User: The target is a sulfurtransferase TusA family protein from Thiobacillus sp.

Target sequence: MPFRPAIFLPPILRTKKALTGLAKGDTLAVVSTDPGSLKDMQAFCKQTGNELVASSANQGEFEFLIRKN

Starting nanobody, numbered sequentially along the chain: QVQLQESGGGLVQAGGSLRLSCAASRSPASVDYENWYRQPPGMQRELVATIKNKGPKTYADSVKGRFTISRDRARNTVYLQMNSLKPEDTGVYYCNALEPQEGGGVFKVYWGQGTQVTVSS

Predicted starting complex, target first:
């Protein structure tokens, strides 16, 4: 199970904050080293109505591309 | 605002080479990552290569040894040298640049318009 202490939930909060500053159709990238972040980003996009356009893994980094709807 | 423009795409026979360019309209002083993506016909956009401000260049397994990403900082341009092209490399190629946002790990993304690469057998 990936290690994610409760005090380190800022990627979701930072993602939410950054999206409020974007226009409809703009893209945000989130880069994380946490393997659990795919499920988190999938759930976040579904719950907020934004689109997860792409996800990738490369050398221990996970990149997510989110389009603001 | 940074605007990106890809160029260098075209029709090429299998085994051939192309060099793609991604020119930025302004120096993106705070950009940490620049990527090439491609979108094959009927498929989703996929990561091809990454160049970081600090750290190694990385490549998708399908292009390792054939493609090379590079940067000319004086010209604000990122290149993708594509050798030994295969029909499977056909698609629209997009560059992007990731500008870090507060706190790290989150980036505003600037996209180019895309350049078509068609590799015929």
């Amino acid at each position: 199970m990936p290690f994610r202490p409760a005090i380190f939930l800022p990627p979701i909060l930072r993602t939410k904050k950054a999206l409020t500053g974007l226009a409809k159709g703009d893209t945000l990238a989130v880069v994380s080293t946490d393997p659990g972040s795919l499920k988190d980003m999938q759930a976040f996009c579904k719950q907020t109505g934004n689109e997860l356009v792409a996800s990738s893994a490369n050398q221990g980094e996970f990149e997510f591309l989110i389009r603001k709807n | 605002q940074v605007q990106l423009q890809e160029s260098g795409g075209g029709l090429v026979q299998a085994g051939g080479s192309l060099r793609l360019s991604c020119a930025a309209s302004r120096s993106p002083a705070s950009v940490d990552y620049e990527n090439w993506y491609r979108q094959p016909p009927g498929m989703q956009r996929e990561l091809v290569a990454t160049i970081k401000n600090k750290g190694p260049k990385t490549y998708a397994d399908s292009v390792k040894g054939r493609f090379t990403i590079s940067r000319d900082r004086a010209r604000n341009t990122v290149y993708l040298q594509m050798n030994s092209l295969k029909p499977e490399d056909t698609g629209v190629y997009y560059c992007n640049a990731l500008e870090p946002q507060e706190g790290g790990g989150v980036f505003k993304v600037y996209w180019g318009q895309g350049t078509q690469v068609t590799v015929s057998s």

Model: Every structure and binding outcome here is a computed prediction, with no experimental measurement behind it.

User: The first step makes G103->H, V106->E, K108->L and V109->Q in the nanobody's CDR3. G103 grazes target R14, V106 packs against R14, L28 and V30, K108 against L22, and V109 against T27, L28 and A29. What happens?

Model: The variant scores far below the starting design, which remains the parent sequence. No reliable pose emerges, though putting polar side chains at two hydrophobic contacts is a plausible cause.

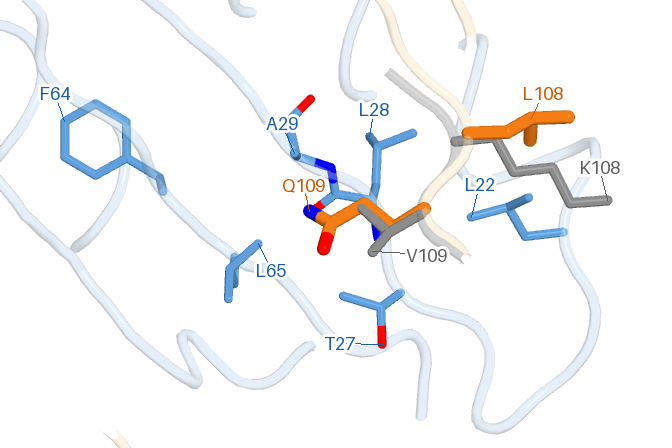
V109->Q and K108->L, overlaid on the parent's pose near target L22, T27, L28 and A29, with old side chains gray, new ones orange and target residues blue. Only one of the repeated predictions is pictured each time, with dashes for its possible hydrogen bonds; the text goes by what most predictions agree on, which may be fewer bonds.

User: What about K52->R and Y59->W in CDR2, with G103->A and G105->P? K52 forms a salt bridge with target E61, Y59 brushes N58, and G105 makes a backbone hydrogen bond with V31.

Model: It ranks worse. R52 keeps the bridge, W59 still only brushes the target, A103 loses contact, and P105 keeps its bond while touching target P11. Binder V109 loses its backbone bond to target T27, so proline may be straining the loop.

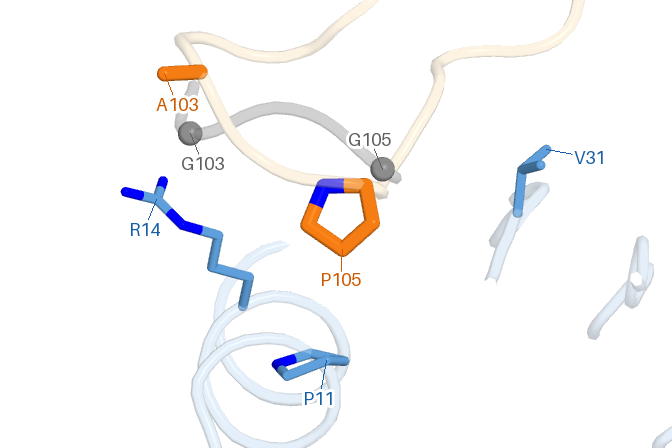
G105->P and G103->A beside target P11, R14 and V31.

User: And Y59->L, G103->S, G105->A and V109->I? Besides its packing, V109 pairs its backbone with target T27.

Model: Predicted binding is much weaker, and the complex cannot be placed with confidence. The changes are chemically modest, and no contacts are available to explain the drop.

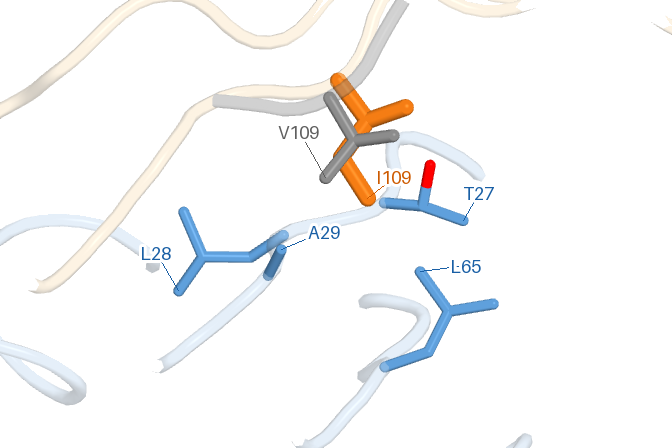
V109->I near target T27, L28, A29 and L65.

User: Suppose V106->F and K108->L go in together, at the contacts with target R14, L28, V30 and L22.

Model: That is a far poorer predicted binder. With no trustworthy pose, neither substitution can be singled out.

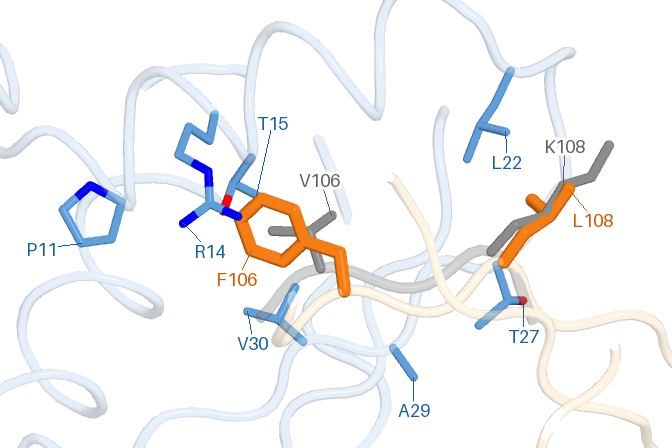
V106->F and K108->L among target R14, T15, L22 and V30.

User: Next come A29->P in CDR1, K52->S, G105->R and K108->F. Binder A29 has no steady contact, while the others meet target E61, V31 and L22, respectively.

Model: This ranks far worse, again without a dependable pose. Serine cannot form the salt bridge, and arginine may crowd the glycine's site, but both explanations are guesses.

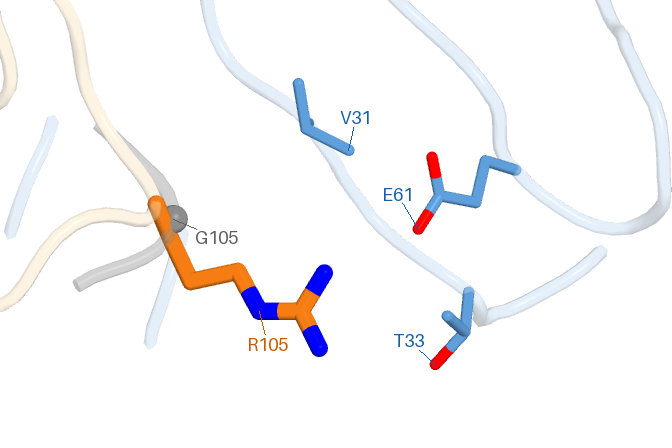
G105->R near target V31, T33 and E61.

User: How do F107->Y and K108->L fare? In CDR3, F107 pairs its backbone with target A29 and packs on A29 and V31, while K108 rests on L22.

Model: They score level with the parent sequence, which stays. Y107 reproduces the phenylalanine's contacts, L108 only skims target L22 and L28, and binder R45 moves near the like-charged target R67. Leucine at 108 is therefore tolerable in this setting.

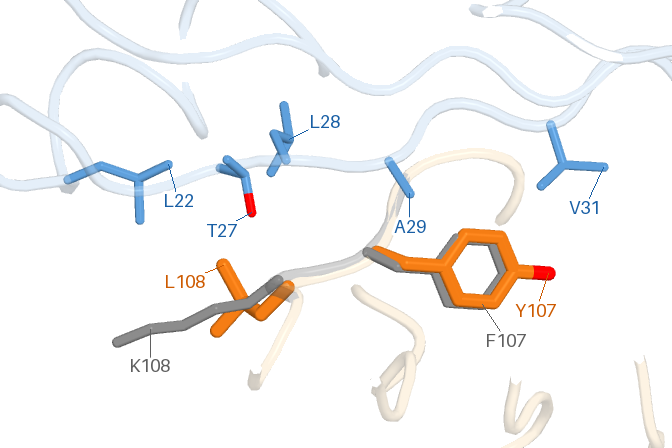
F107->Y and K108->L beside target L22, L28, A29 and V31.

User: Now take Y33->L, G103->D, V106->F and F107->Y. Y33, in CDR1, hydrogen-bonds to target E61, G103 grazes R14, and the other two pack along L28 to V31.

Model: This is predicted to bind more tightly and becomes the parent sequence. D103 forms a salt bridge with target R14, and F106 adds the helix residues T15 and A18 to valine's contacts. Y107 packs as before, and L33 loses contact. Charge pairing and fuller packing between helix and strand probably help, though V106->F also appears in a much poorer variant, so context matters.

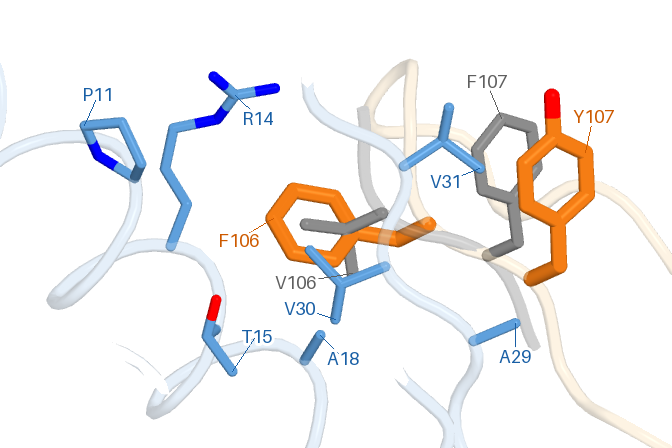
V106->F and F107->Y against target R14, T15, A18, A29, V30 and V31.

User: What do K108->T and V109->T do? K108 now bridges to target D26 as well as touching L22, and V109 still lies on T27, L28 and A29.

Model: The pair scores far below the parent sequence. T108 keeps target L22 but loses the bridge, and T109 gains hydrogen bonds to T27 while losing L28. The new bonds apparently cannot replace the lost charge pair and nonpolar packing.

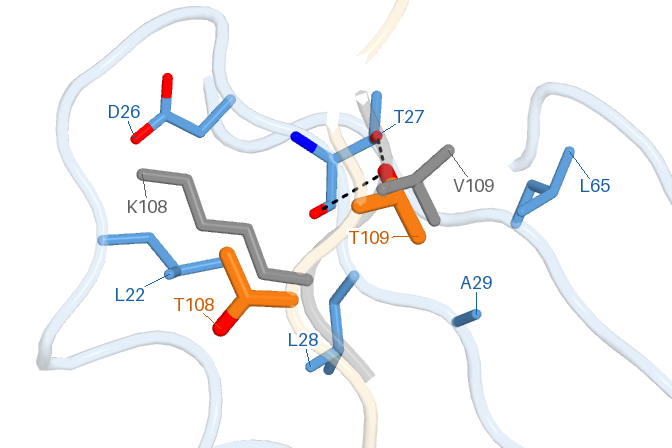
V109->T and K108->T near target L22, D26, T27 and L28.

User: And G104->V with F106->L? The backbone of G104 hydrogen-bonds to target R14, and F106 sits between helix and strand.

Model: Binding is predicted to be far weaker. V104 loses that bond, L106 packs only on target P10 and V30, and binder K108 leaves target L22. The loop seems to slip out of its seat.

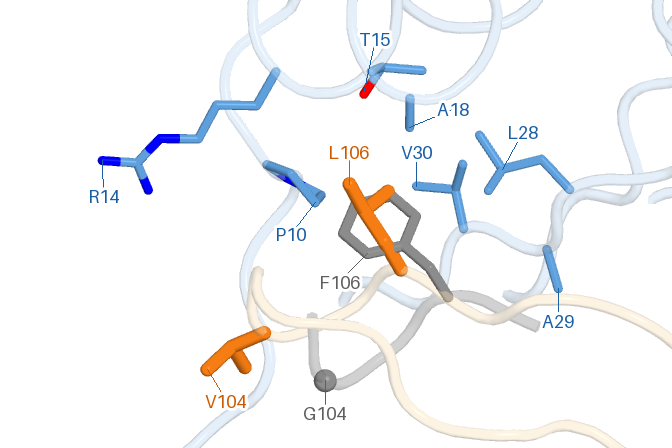
F106->L and G104->V near target P10, R14, L28 and V30.

User: What about T58->L in CDR2, with G104->W? Binder T58 packs on and hydrogen-bonds to target N58, and G104 holds R14.

Model: The ranking is essentially unchanged, and the parent sequence stays. L58 keeps the packing without the hydrogen bond. W104 retains the bond to target R14, presumably because it needs only the backbone.

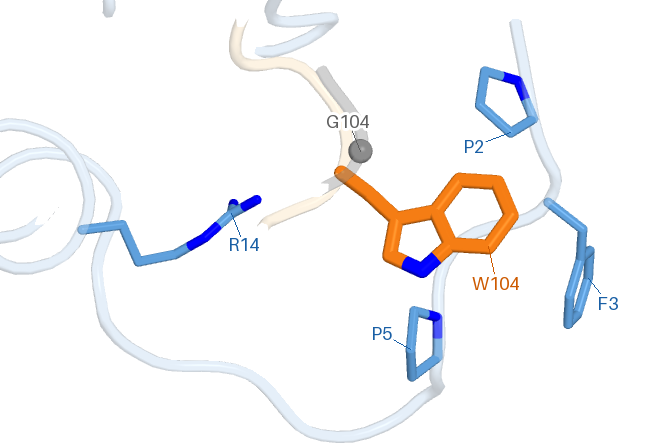
G104->W near target P2, F3, P5 and R14.

User: D103 and G104 both engage target R14. What follows from D103->T and G104->E?

Model: The result is a poorer predicted binder. T103 merely packs on the arginine, and E104 makes no lasting contact. An acid moved one position along does not appear to replace the bridge.

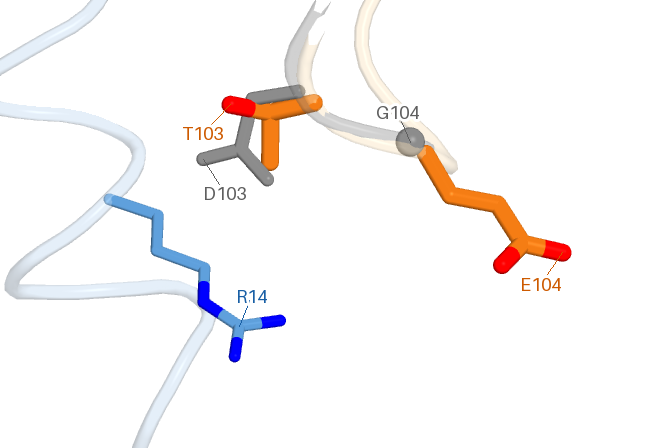
G104->E and D103->T beside target R14.

User: Consider L98->P, G105->R, F106->Y and Y107->P, all in CDR3. L98 brushes target A29 and E63, G105 and Y107 both meet V31, and F106 reaches A18.

Model: That ranks far worse. P98 loses contact, R105 and P107 both let go of target V31, Y106 misses A18, and the D103 bridge disappears. The framework gains contacts with target V53 and A54, but these probably cannot offset the disrupted loop.

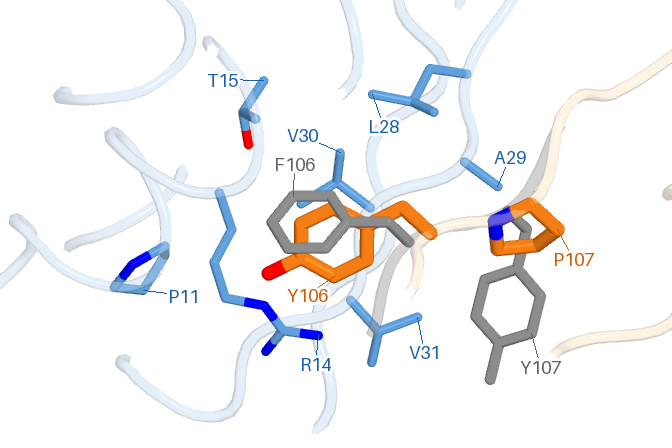
F106->Y and Y107->P near target R14, T15, A29 and V31.

User: How about G104->Q and V109->L, where the old residues hold target R14 and the T27 to A29 stretch?

Model: The variant falls far below the parent sequence in score. Both backbone bonds survive, and L109 trades target L28 for L65. Valine's strand-friendly shape may matter, but the contacts hardly explain so large a drop.

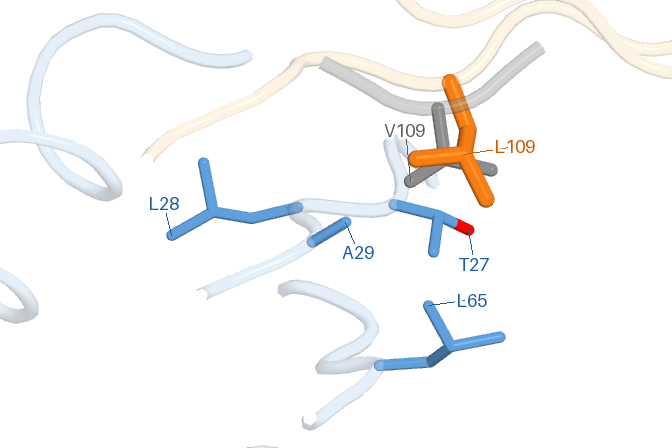
V109->L beside target T27, L28, A29 and L65.

User: And D103->E with Y107->W? D103 bridges to target R14, while Y107 lies over A29 and V31.

Model: They are predicted to bind more weakly. E103 keeps the bridge and adds packing on the arginine, and W107 keeps the tyrosine's contacts. The larger side chains may fit less comfortably, although the contacts show no loss.

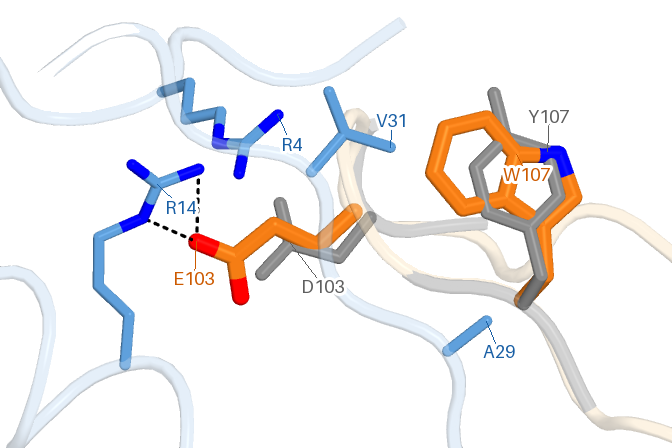
Y107->W and D103->E near target R4, R14, A29 and V31.

User: What happens with L33->S and L98->K? L33 has no steady partner, and L98 only skims target A29 and E63.

Model: This ranks better and takes over as the parent sequence. K98 forms a salt bridge with target E63, while S33 stays out of contact. Framework residues Q44 and R45 gain packing on target A54 and V53. The new charge pair is the likeliest reason, though it is not tested alone.

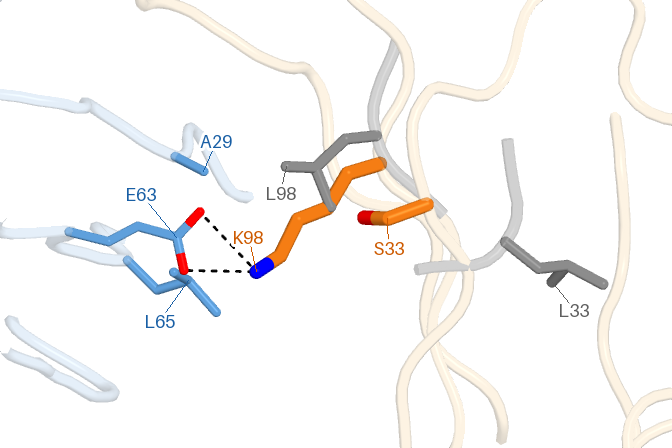
L98->K and L33->S, with target A29, E63 and L65.

User: Then F106->L with V109->N? F106 touches target R14, T15, A18, L28 and V30, and V109 packs on T27 and A29.

Model: It scores below the parent sequence. L106 gains target P10 but loses A18, and N109 gains hydrogen bonds to T27 but loses A29. The bond from binder G104 to target R14 also goes. Weaker nonpolar packing is again a plausible cause.

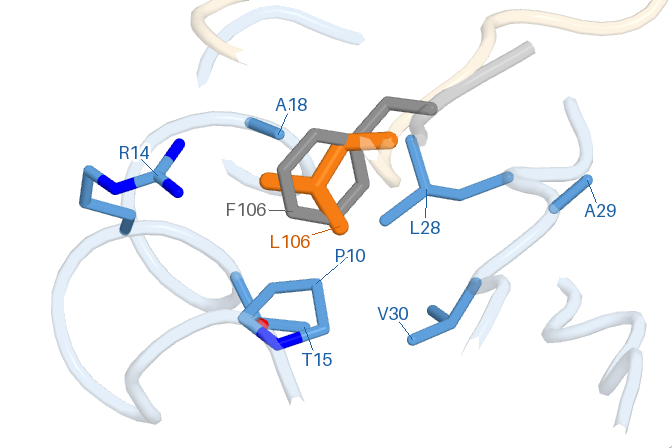
F106->L among target P10, R14, T15, A18, L28 and V30.

User: What about T58->N in CDR2 and Q101->L in CDR3? Neither old residue has a steady target contact in this parent sequence.

Model: The variant is a better predicted binder and is carried forward. Binder N58 brushes target N58, L101 brushes target L28, and K98 gains packing on target A29. Such light contacts do not clearly explain the gain.

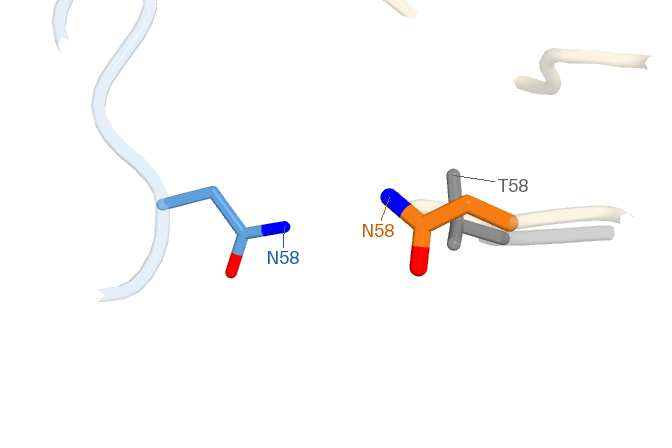
T58->N beside target N58.

User: Which design comes out on top, and what does this target want?

Model: That latest variant does, ranking far better than the start with a confidently predicted interface. It carries Y33->S, T58->N, L98->K, Q101->L, G103->D, V106->F and F107->Y.

Final sequence: QVQLQESGGGLVQAGGSLRLSCAASRSPASVDSENWYRQPPGMQRELVATIKNKGPKNYADSVKGRFTISRDRARNTVYLQMNSLKPEDTGVYYCNAKEPLEDGGFYKVYWGQGTQVTVSS

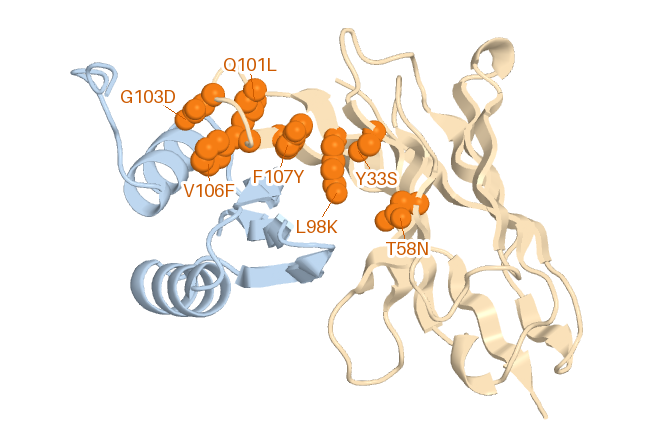
The whole final complex, with the target pale blue, the binder pale orange and side chains that differ from the start as orange spheres.

The predictions favor a CDR3 that pairs like a strand with the target, through backbone bonds from binder G105, Y107 and V109 to target V31, A29 and T27. They favor phenylalanine at binder 106 between helix and strand, phenylalanine or tyrosine at 107, and valine at 109. Complementary charges flank this core, with binder D103, K98 and K108 meeting target R14, E63 and D26. Framework residues Y37, Q44, R45 and W111 add contacts around target V53, A54 and L65.

The predictions disfavor replacing binder G105 or V109, shrinking F106, putting proline into the paired segment and trading nonpolar packing for hydrogen bonds. Every step combines substitutions, however, so these preferences are inferred from patterns rather than isolated effects.